Q: The target is a PRD domain-containing protein from Clostridium: MDLTLRLNILRDAGQIDDEIHGNLLKIIDIVKEKWGIELTEENGAMFITHMSIALKRIKENNIVEPMEDFLYEGLKKEKDFEKSEEMVNTFVQEISISIPEEEKSFIVMHLCTLLSL

The starting design is an 84-residue minibinder: MKSALKRLVELVVEDFRRNARSFVEANGNDSSAVTDAADKFSDELEKLLDNGDPDDFDKIIRAIDKYISFFMQLMFLIRLLSKQ

Folding the sequences together gives this model.
């Protein structure tokens, strides 16, 4: 199963709308085109599901608590931290939903984990 | 809607199991907490689905959100501590 089918299931379940669906497809394309990383069900399923839920939360103005300081300090030491930050900053410029800093930290964590495979 | 929600829970349960196996392969002996969490969260999601109120989709989505967040933080924390 590819990530497009997962996105359709998320929309059919009512978790995401057409705007979020389109933004996630764009993120998948940017990550492949700019970074050479092909997101698949094997490496990207949890990241995409997290992004789906996070973007819905953001559209509903539901504020997540910030990442705990000790986790964030550890995150900054990951070898892929700067790359993951650059990826997030790149794709947030291309989507229609403004991502708060509290959410960005967790997205960076997902990307560092994905890149550590 | 009920069918789609059931399908989503099945996918997320598969995600937990897949990621736990990959974590064990990459990190070895420090992985029992990750496999235990994957099993626990899978069981809890299936239990919520079996309780079967059609109006409970928000409850299931909130559980998925919470369990994915905790699972990712757990995997990250174990990797962080193993590199000390």
């Amino acid at each position: 199963m590819d990530l497009t089918l997962r996105l359709n299931i998320l929309r059919d379940a009512g978790q995401i709308d057409d705007e979020i669906h389109g933004n996630l497809l764009k993120i998948i394309d940017i990550v492949k085109e700019k970074w050479g990383i092909e997101l698949t069900e094997e490496n990207g399923a949890m990241f995409i599901t997290h992004m789906s839920i996070a973007l819905k939360r953001i559209k509903e103005n539901n504020i997540v608590e910030p990442m705990e300081d000790f986790l964030y300090e550890g995150l900054k030491k990951e070898k892929d931290f700067e790359k993951s930050e650059e990826m997030v900053n790149t794709f947030v410029q291309e989507i229609s939903i403004s991502i708060p800093e509290e959410e960005k930290s967790f997205i960076v964590m997902h990307l560092c984990t994905l890149l550590s495979l | 809607m009920k069918s789609a929600l059931k399908r989503l829970v099945e996918l997320v349960v598969e995600d937990f199991r897949r990621n736990a196996r990959s974590f064990v392969e990459a990190n070895g002996n420090d992985s029992s907490a990750v496999t235990d969490a994957a099993d626990k969260f899978s069981d809890e999601l299936e239990k919520l689905l079996d309780n079967g109120d059609p109006d409970d989709f928000d409850k299931i989505i909130r559980a998925i959100d919470k369990y994915i967040s905790f699972f990712m933080q757990l995997m990250f924390l174990i990797r962080l501590l193993s590199k000390q």

A: All structures and binding effects here are computed predictions, not measurements.

Q: The first candidate carries F16Y and L77F. In its parent, the best design so far, binder Phe16 rests on target Met46, and binder Leu77 grazes target Phe70 and Leu71. Would binding get stronger?

A: No, it is predicted to weaken greatly, so the parent stays. Tyr16 keeps the methionine contact, and Phe77 settles against target Phe70 and Leu71. The added hydroxyl may suit its nonpolar neighbour poorly, but neither mutation is tested alone.

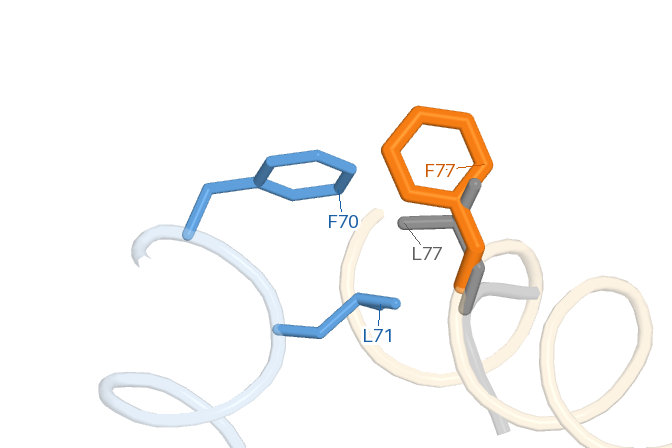
Binder L77F beside target Phe70 and Leu71, with the old side chain gray, the new one orange and target residues blue. Here and below, any dashes link polar atoms that lie close in one sampled model; the text counts only contacts that most of the models share.

Q: Next come L11I and L77H. Binder Leu11 touches target Met1 and Arg6, while binder Leu77 is peripheral. Does this candidate bind more tightly?

A: No, predicted binding is weaker. Ile11 adds target Ile9, and His77 meets target Phe70 and Leu71. These added contacts don't explain the loss.

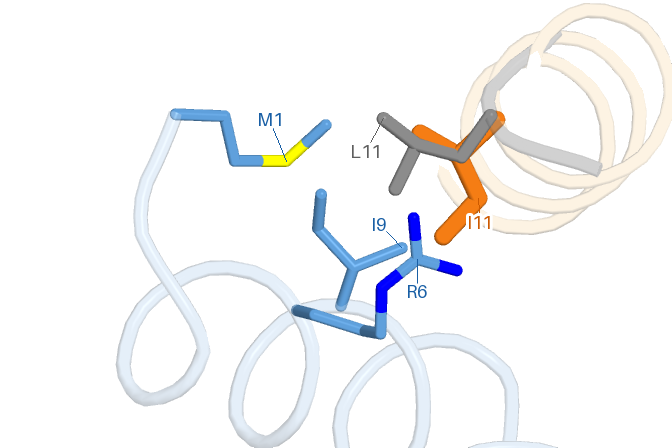
Binder L11I with target Met1, Arg6 and Ile9.

Q: Binder Asp65 touches target Ile53 and forms a salt bridge with target Arg57; binder Leu80 covers target Gly74. Gain, loss or no change from D65G with L80Y?

A: A predicted loss. Tyr80 still covers the glycine, but Gly65 gives up the bridge. Losing that charge pair and putting flexible glycine in a helix are plausible costs.

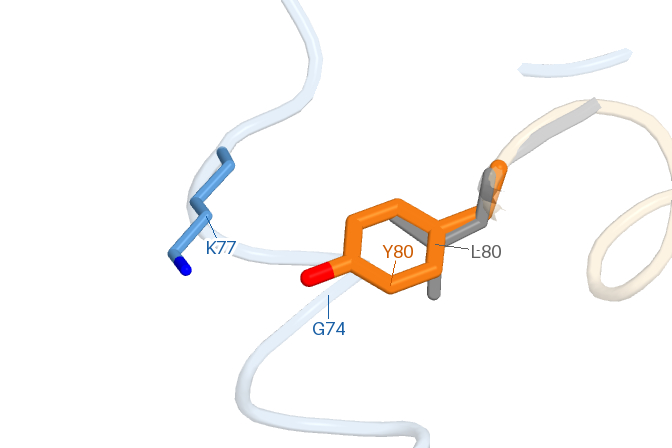
Binder L80Y with target Gly74 and Lys77.

Q: F16Y now comes with Q73Y. Binder Phe16 meets target Met46, and binder Gln73 lies against target Leu71 and Met109. Is this a better binder?

A: No, it is predicted to be far poorer. Tyr16 has no stable contact, and Tyr73 keeps only target Leu71. Both large losses share F16Y, which casts suspicion on it.

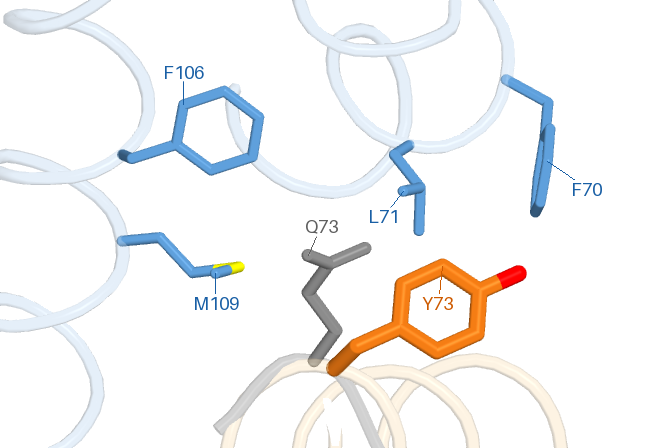
Binder Q73Y with target Phe70, Leu71, Phe106 and Met109.

Q: F16V replaces that same ring on target Met46, and F57I replaces one that skims target Ala13. Does the pair help or hurt?

A: It hurts predicted binding badly. Ile57 remains marginal, while Val16 loses the methionine, probably because valine is too short to reach it.

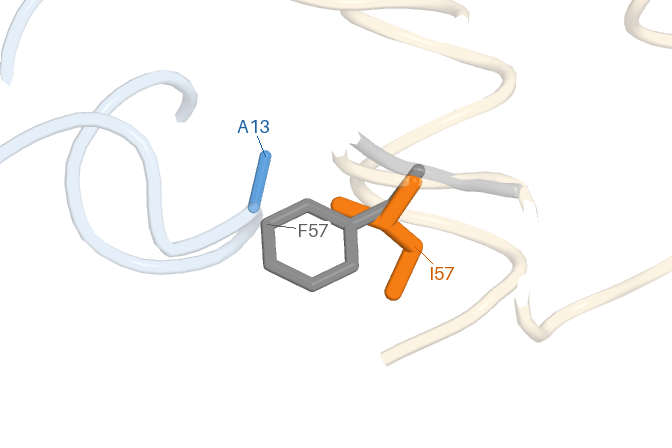
Binder F57I with target Ala13.

Q: Binder Ile64 brushes target Thr49 and Ile53, and binder Phe76 nestles among target Leu71, Gly74, Leu75, Glu78 and Met109. Would I64H with F76M strengthen binding?

A: No, modelled binding weakens sharply. His64 presses on both its target neighbours, Met76 loses target Leu71 and Gly74, and binder Phe16 leaves target Met46. Burying a polar histidine may be costly, though either mutation could contribute.

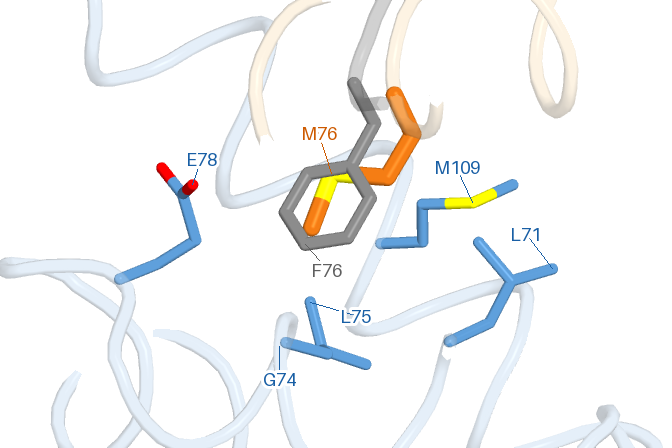
Binder F76M with target Leu71, Gly74, Leu75, Glu78 and Met109.

Q: Binder Phe71 also leans on target Met46, while binder Lys83 hardly reaches target Glu78. Is binding tighter with F71A and K83N?

A: No, it is predicted to be weaker. Neither new residue holds a contact, and binder Asp15, Phe16 and Met72 lose target Met46 too. The ring may organize the cluster around that methionine.

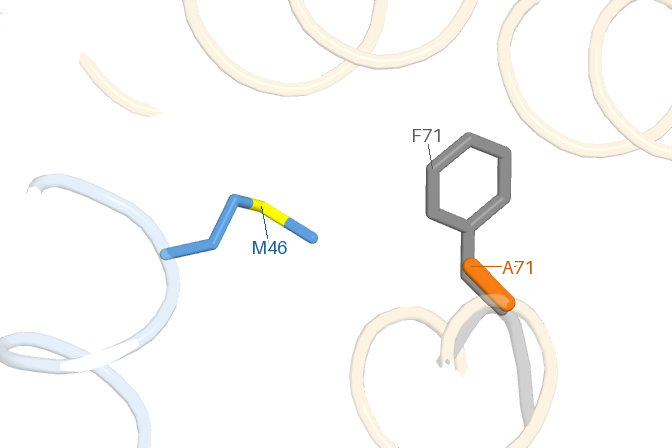
Binder F71A with target Met46.

Q: Binder Ala4 sits against target Asp12 and Ala13. Binder Asp15 pairs with target Arg6, touches target Met46 and lies near the like-charged target Glu41. Gain, loss or no change from A4K with D15G?

A: Essentially no predicted change, so neither is kept. Lys4 forms a salt bridge with target Asp12, while Gly15 loses its contacts. One bridge may offset the other.

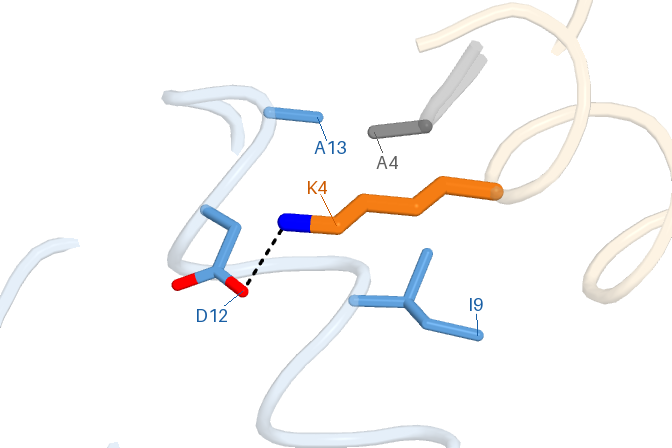
Binder A4K with target Ile9, Asp12 and Ala13.

Q: Binder Met1 grazes target Ala13, and binder Arg7 lies on target Ile9. Do M1S and R7E make a better binder?

A: Yes, it is predicted to be better and becomes the parent. Ser1 makes a backbone-to-backbone hydrogen bond with target Asp12, and Glu7 keeps target Ile9. The bond may anchor the binder's end, and a negative charge may suit the helix bearing target Arg6, but the credit cannot be divided.

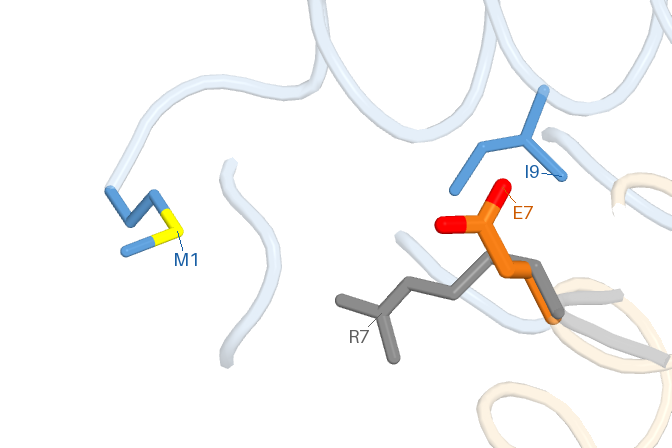
Binder R7E with target Met1 and Ile9.

Q: In this parent, binder Ala4 contacts target Asp12 and Ala13, and binder Asn19 contacts target Met46. Do A4G and N19F help or hurt?

A: They hurt predicted binding. Phe19 keeps the methionine and adds target Leu117, but Gly4 only skims target Ile9 and Ala13. Losing alanine's packing and helix preference may outweigh the addition.

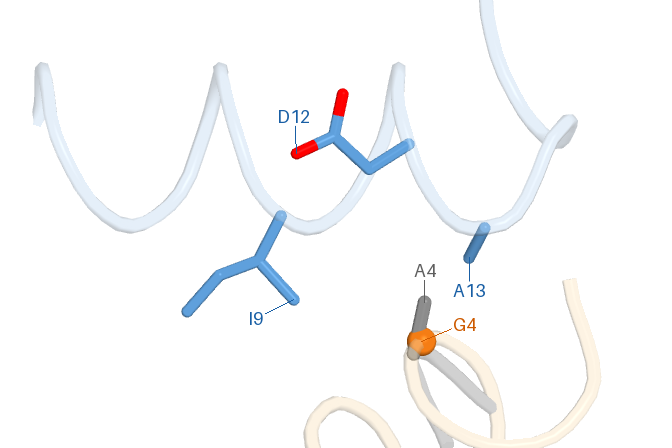
Binder A4G with target Ile9, Asp12 and Ala13.

Q: Binder Phe57 now rests on target Ala13, and binder Phe71 on target Met46. Would binding strengthen with F57D and F71Q?

A: No, it is expected to weaken. Asp57 has no lasting contact, Gln71 scarcely reaches the methionine, and binder Met72 loses it. Polar side chains seem poor substitutes on these nonpolar spots.

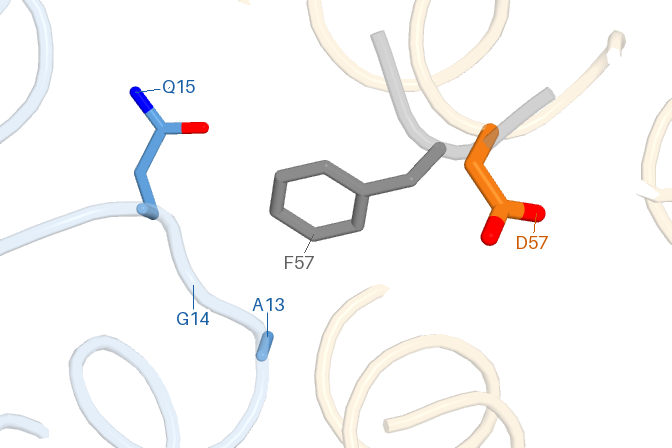
Binder F57D with target Ala13, Gly14 and Gln15.

Q: D15T changes the aspartate paired with target Arg6, and F71H the ring on target Met46. Does this candidate bind more tightly?

A: No, computed binding is much weaker. Thr15 hydrogen-bonds to target Arg6 and touches target Ala45 and Met46, while His71 nearly loses the methionine. Poorer packing at position 71 is again a likely cost, perhaps compounded by the missing charge.

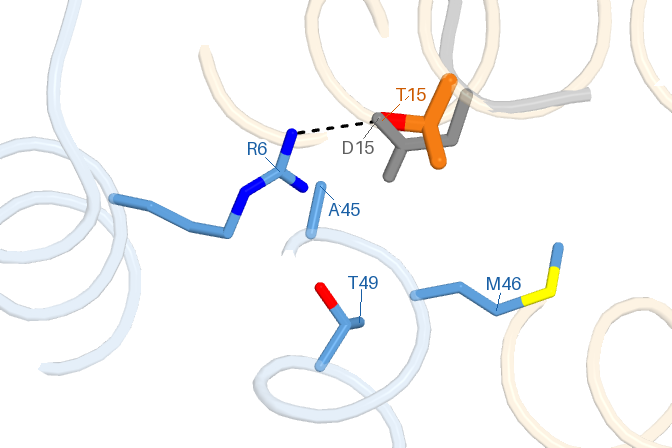
Binder D15T with target Arg6, Ala45, Met46 and Thr49.

Q: Binder Phe76 sits among target Leu71, Gly74, Leu75, Glu78 and Met109, and binder Leu77 brushes target Phe70 and Leu71. Gain, loss or no change from F76H with L77Q?

A: A predicted gain, and both carry forward. His76 gives up target Leu71 but hydrogen-bonds to target Glu78, while Gln77 stays peripheral. Binder Met75 reaches target Thr113, and binder Arg79 hydrogen-bonds to that threonine and touches target Ser116, though binder Lys83 loses a bridge to target Glu78. The helix may sit better overall, through either mutation or both.

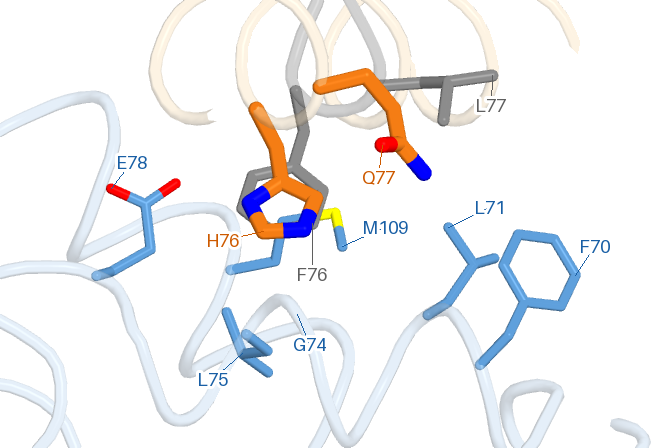
Binder F76H and L77Q with target Phe70, Leu71, Gly74, Leu75, Glu78 and Met109.

Q: Binder Ile61 contacts target Gln15 and Ile53, and binder Ile68 contacts target Thr49. Is the candidate with I61F and I68Q better than this new parent?

A: No, it is a poorer binder in the prediction. Phe61 trades target Ile53 for Gly14, and Gln68 hydrogen-bonds to the backbone of target Met46. Binder Met75, Arg79 and Leu80 each lose packing, suggesting a less snug helix.

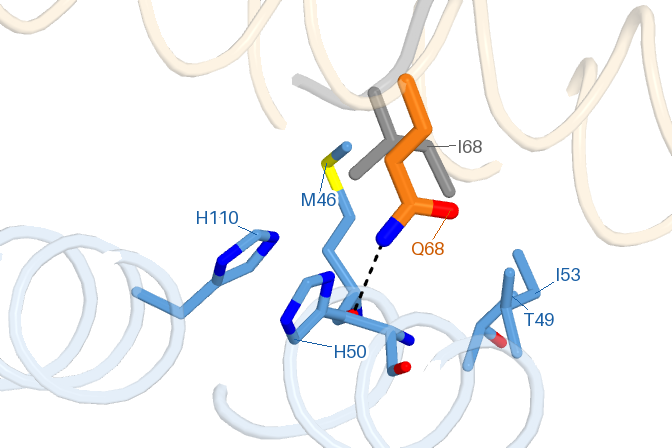
Binder I68Q with target Met46, Thr49, His50, Ile53 and His110.

Q: Binder Leu11 lies against target Arg6 and Ile9, and binder Asp15 bridges to that arginine. Do L11Y and D15S help or hurt?

A: They hurt modelled binding greatly. Ser15 and Tyr11 both hydrogen-bond with target Arg6, the latter through a backbone contact, but the salt bridge disappears, as does binder Ser1's bond to target Asp12. Bulky tyrosine may displace the first helix.

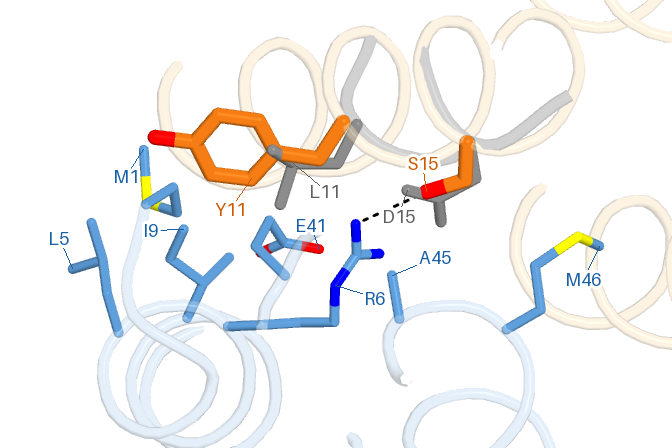
Binder L11Y and D15S with target Met1, Leu5, Arg6, Ile9, Glu41, Ala45 and Met46.

Q: Binder Ser69 just reaches target Phe106, and binder Gln73 touches target Leu71 and Met109. Would S69N with Q73E strengthen binding?

A: No, predicted binding stays about the same, and the parent stands. Asn69 hydrogen-bonds to target His110, and Glu73 keeps glutamine's contacts. Binder His76 loses target Met109, possibly cancelling any benefit.

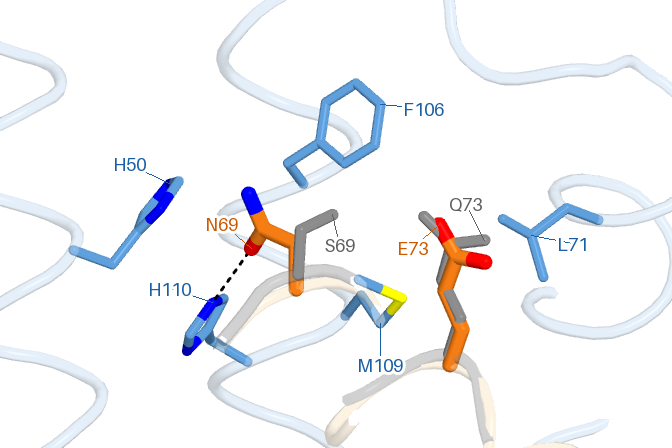
Binder Q73E and S69N with target His50, Leu71, Phe106, Met109 and His110.

Q: Binder Ser1 bonds to target Asp12, while binder Arg79 bridges to target Glu78 and engages target Thr113 and Ser116. Is binding tighter with S1V and R79F?

A: No, it is predicted to be far weaker. Val1 loses the backbone bond, and Phe79 merely grazes target Glu78. Phenylalanine supplies neither arginine's charge nor its hydrogen bonds, which probably explains part of the drop.

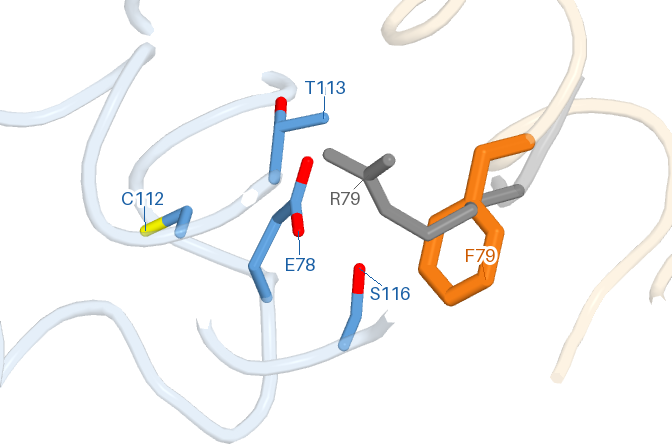
Binder R79F with target Glu78, Cys112, Thr113 and Ser116.

Q: Binder Ser22 touches target Leu117, and binder Ser69 skims target Phe106. Gain, loss or no change from S22K with S69N?

A: No real predicted change, so neither is kept. Lys22 adds a salt bridge and hydrogen bond to target Glu42, and Asn69 bonds to target His110, while binder His76 again loses target Met109. The new polar bonds may only repay the cost of shedding water.

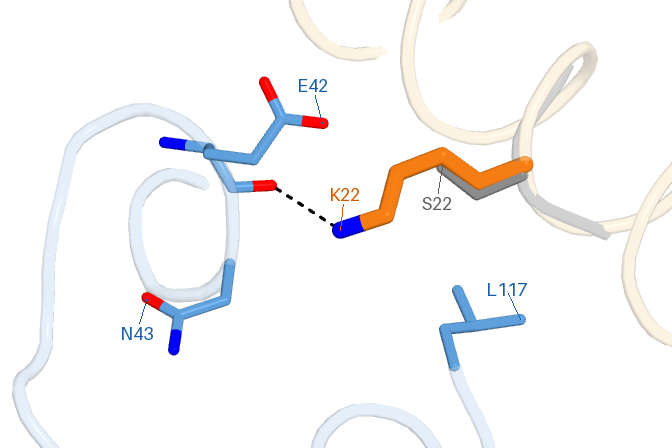
Binder S22K with target Glu42, Asn43 and Leu117.

Q: Binder Asn19 now only brushes target Met46 and Leu117, and binder His76 hydrogen-bonds to target Glu78 amid its packing contacts. Do N19A and H76L make a better binder?

A: No, it is predicted to be on par with the parent. Ala19 rests on target Met46, and Leu76 regains target Leu71 while losing target Gly74 and the hydrogen bond. Nonpolar packing may substitute for that bond.

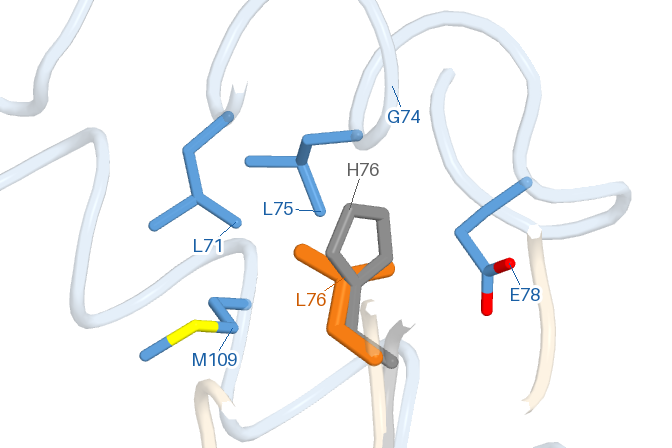
Binder H76L with target Leu71, Gly74, Leu75, Glu78 and Met109.

Q: Which design is best overall?

A: The one carrying M1S, R7E, F76H and L77Q, which has a confidently modelled interface and is predicted to bind better than the start: SKSALKELVELVVEDFRRNARSFVEANGNDSSAVTDAADKFSDELEKLLDNGDPDDFDKIIRAIDKYISFFMQLMHQIRLLSKQ

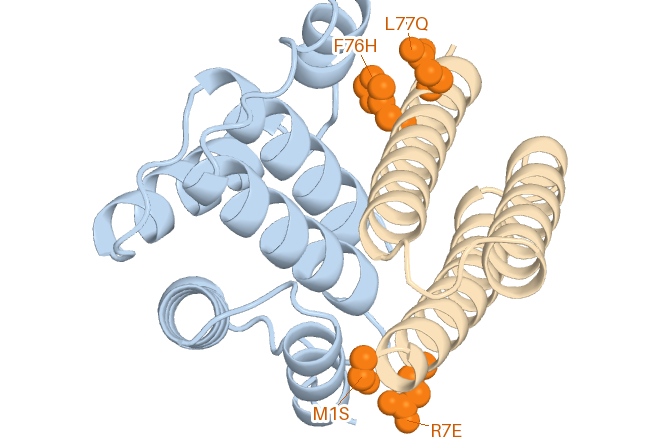
The final complex, with the target pale blue, the binder pale orange and side chains that differ from the start as orange spheres.

Q: What does this target want from a binder?

A: The predictions favor nonpolar side chains around target Met46, supplied by binder Phe16, Phe71 and Met72. They also favor keeping binder Ala4 and Leu11 against the target's first helix, and binder Ile61 and Ile68 against target Ile53 and Thr49.

Around that core, the favored design pairs charges: binder Asp65 with target Arg57, binder Arg79 with target Glu78, and binder Asp15 with target Arg6, though the last is dispensable alongside A4K. Binder Ser1 with Glu7 and His76 with Gln77 are favored as pairs, and leucine also serves at 76 alongside N19A.

Because every mutation comes with a partner, single-position lessons are inferences. Still, the predictions argue against smaller or more polar residues at binder positions 16 and 71, tyrosine at 11, histidine at 64, glycine at 4 or 65, and phenylalanine at 79. Extra polar bonds alone do not assure stronger predicted binding.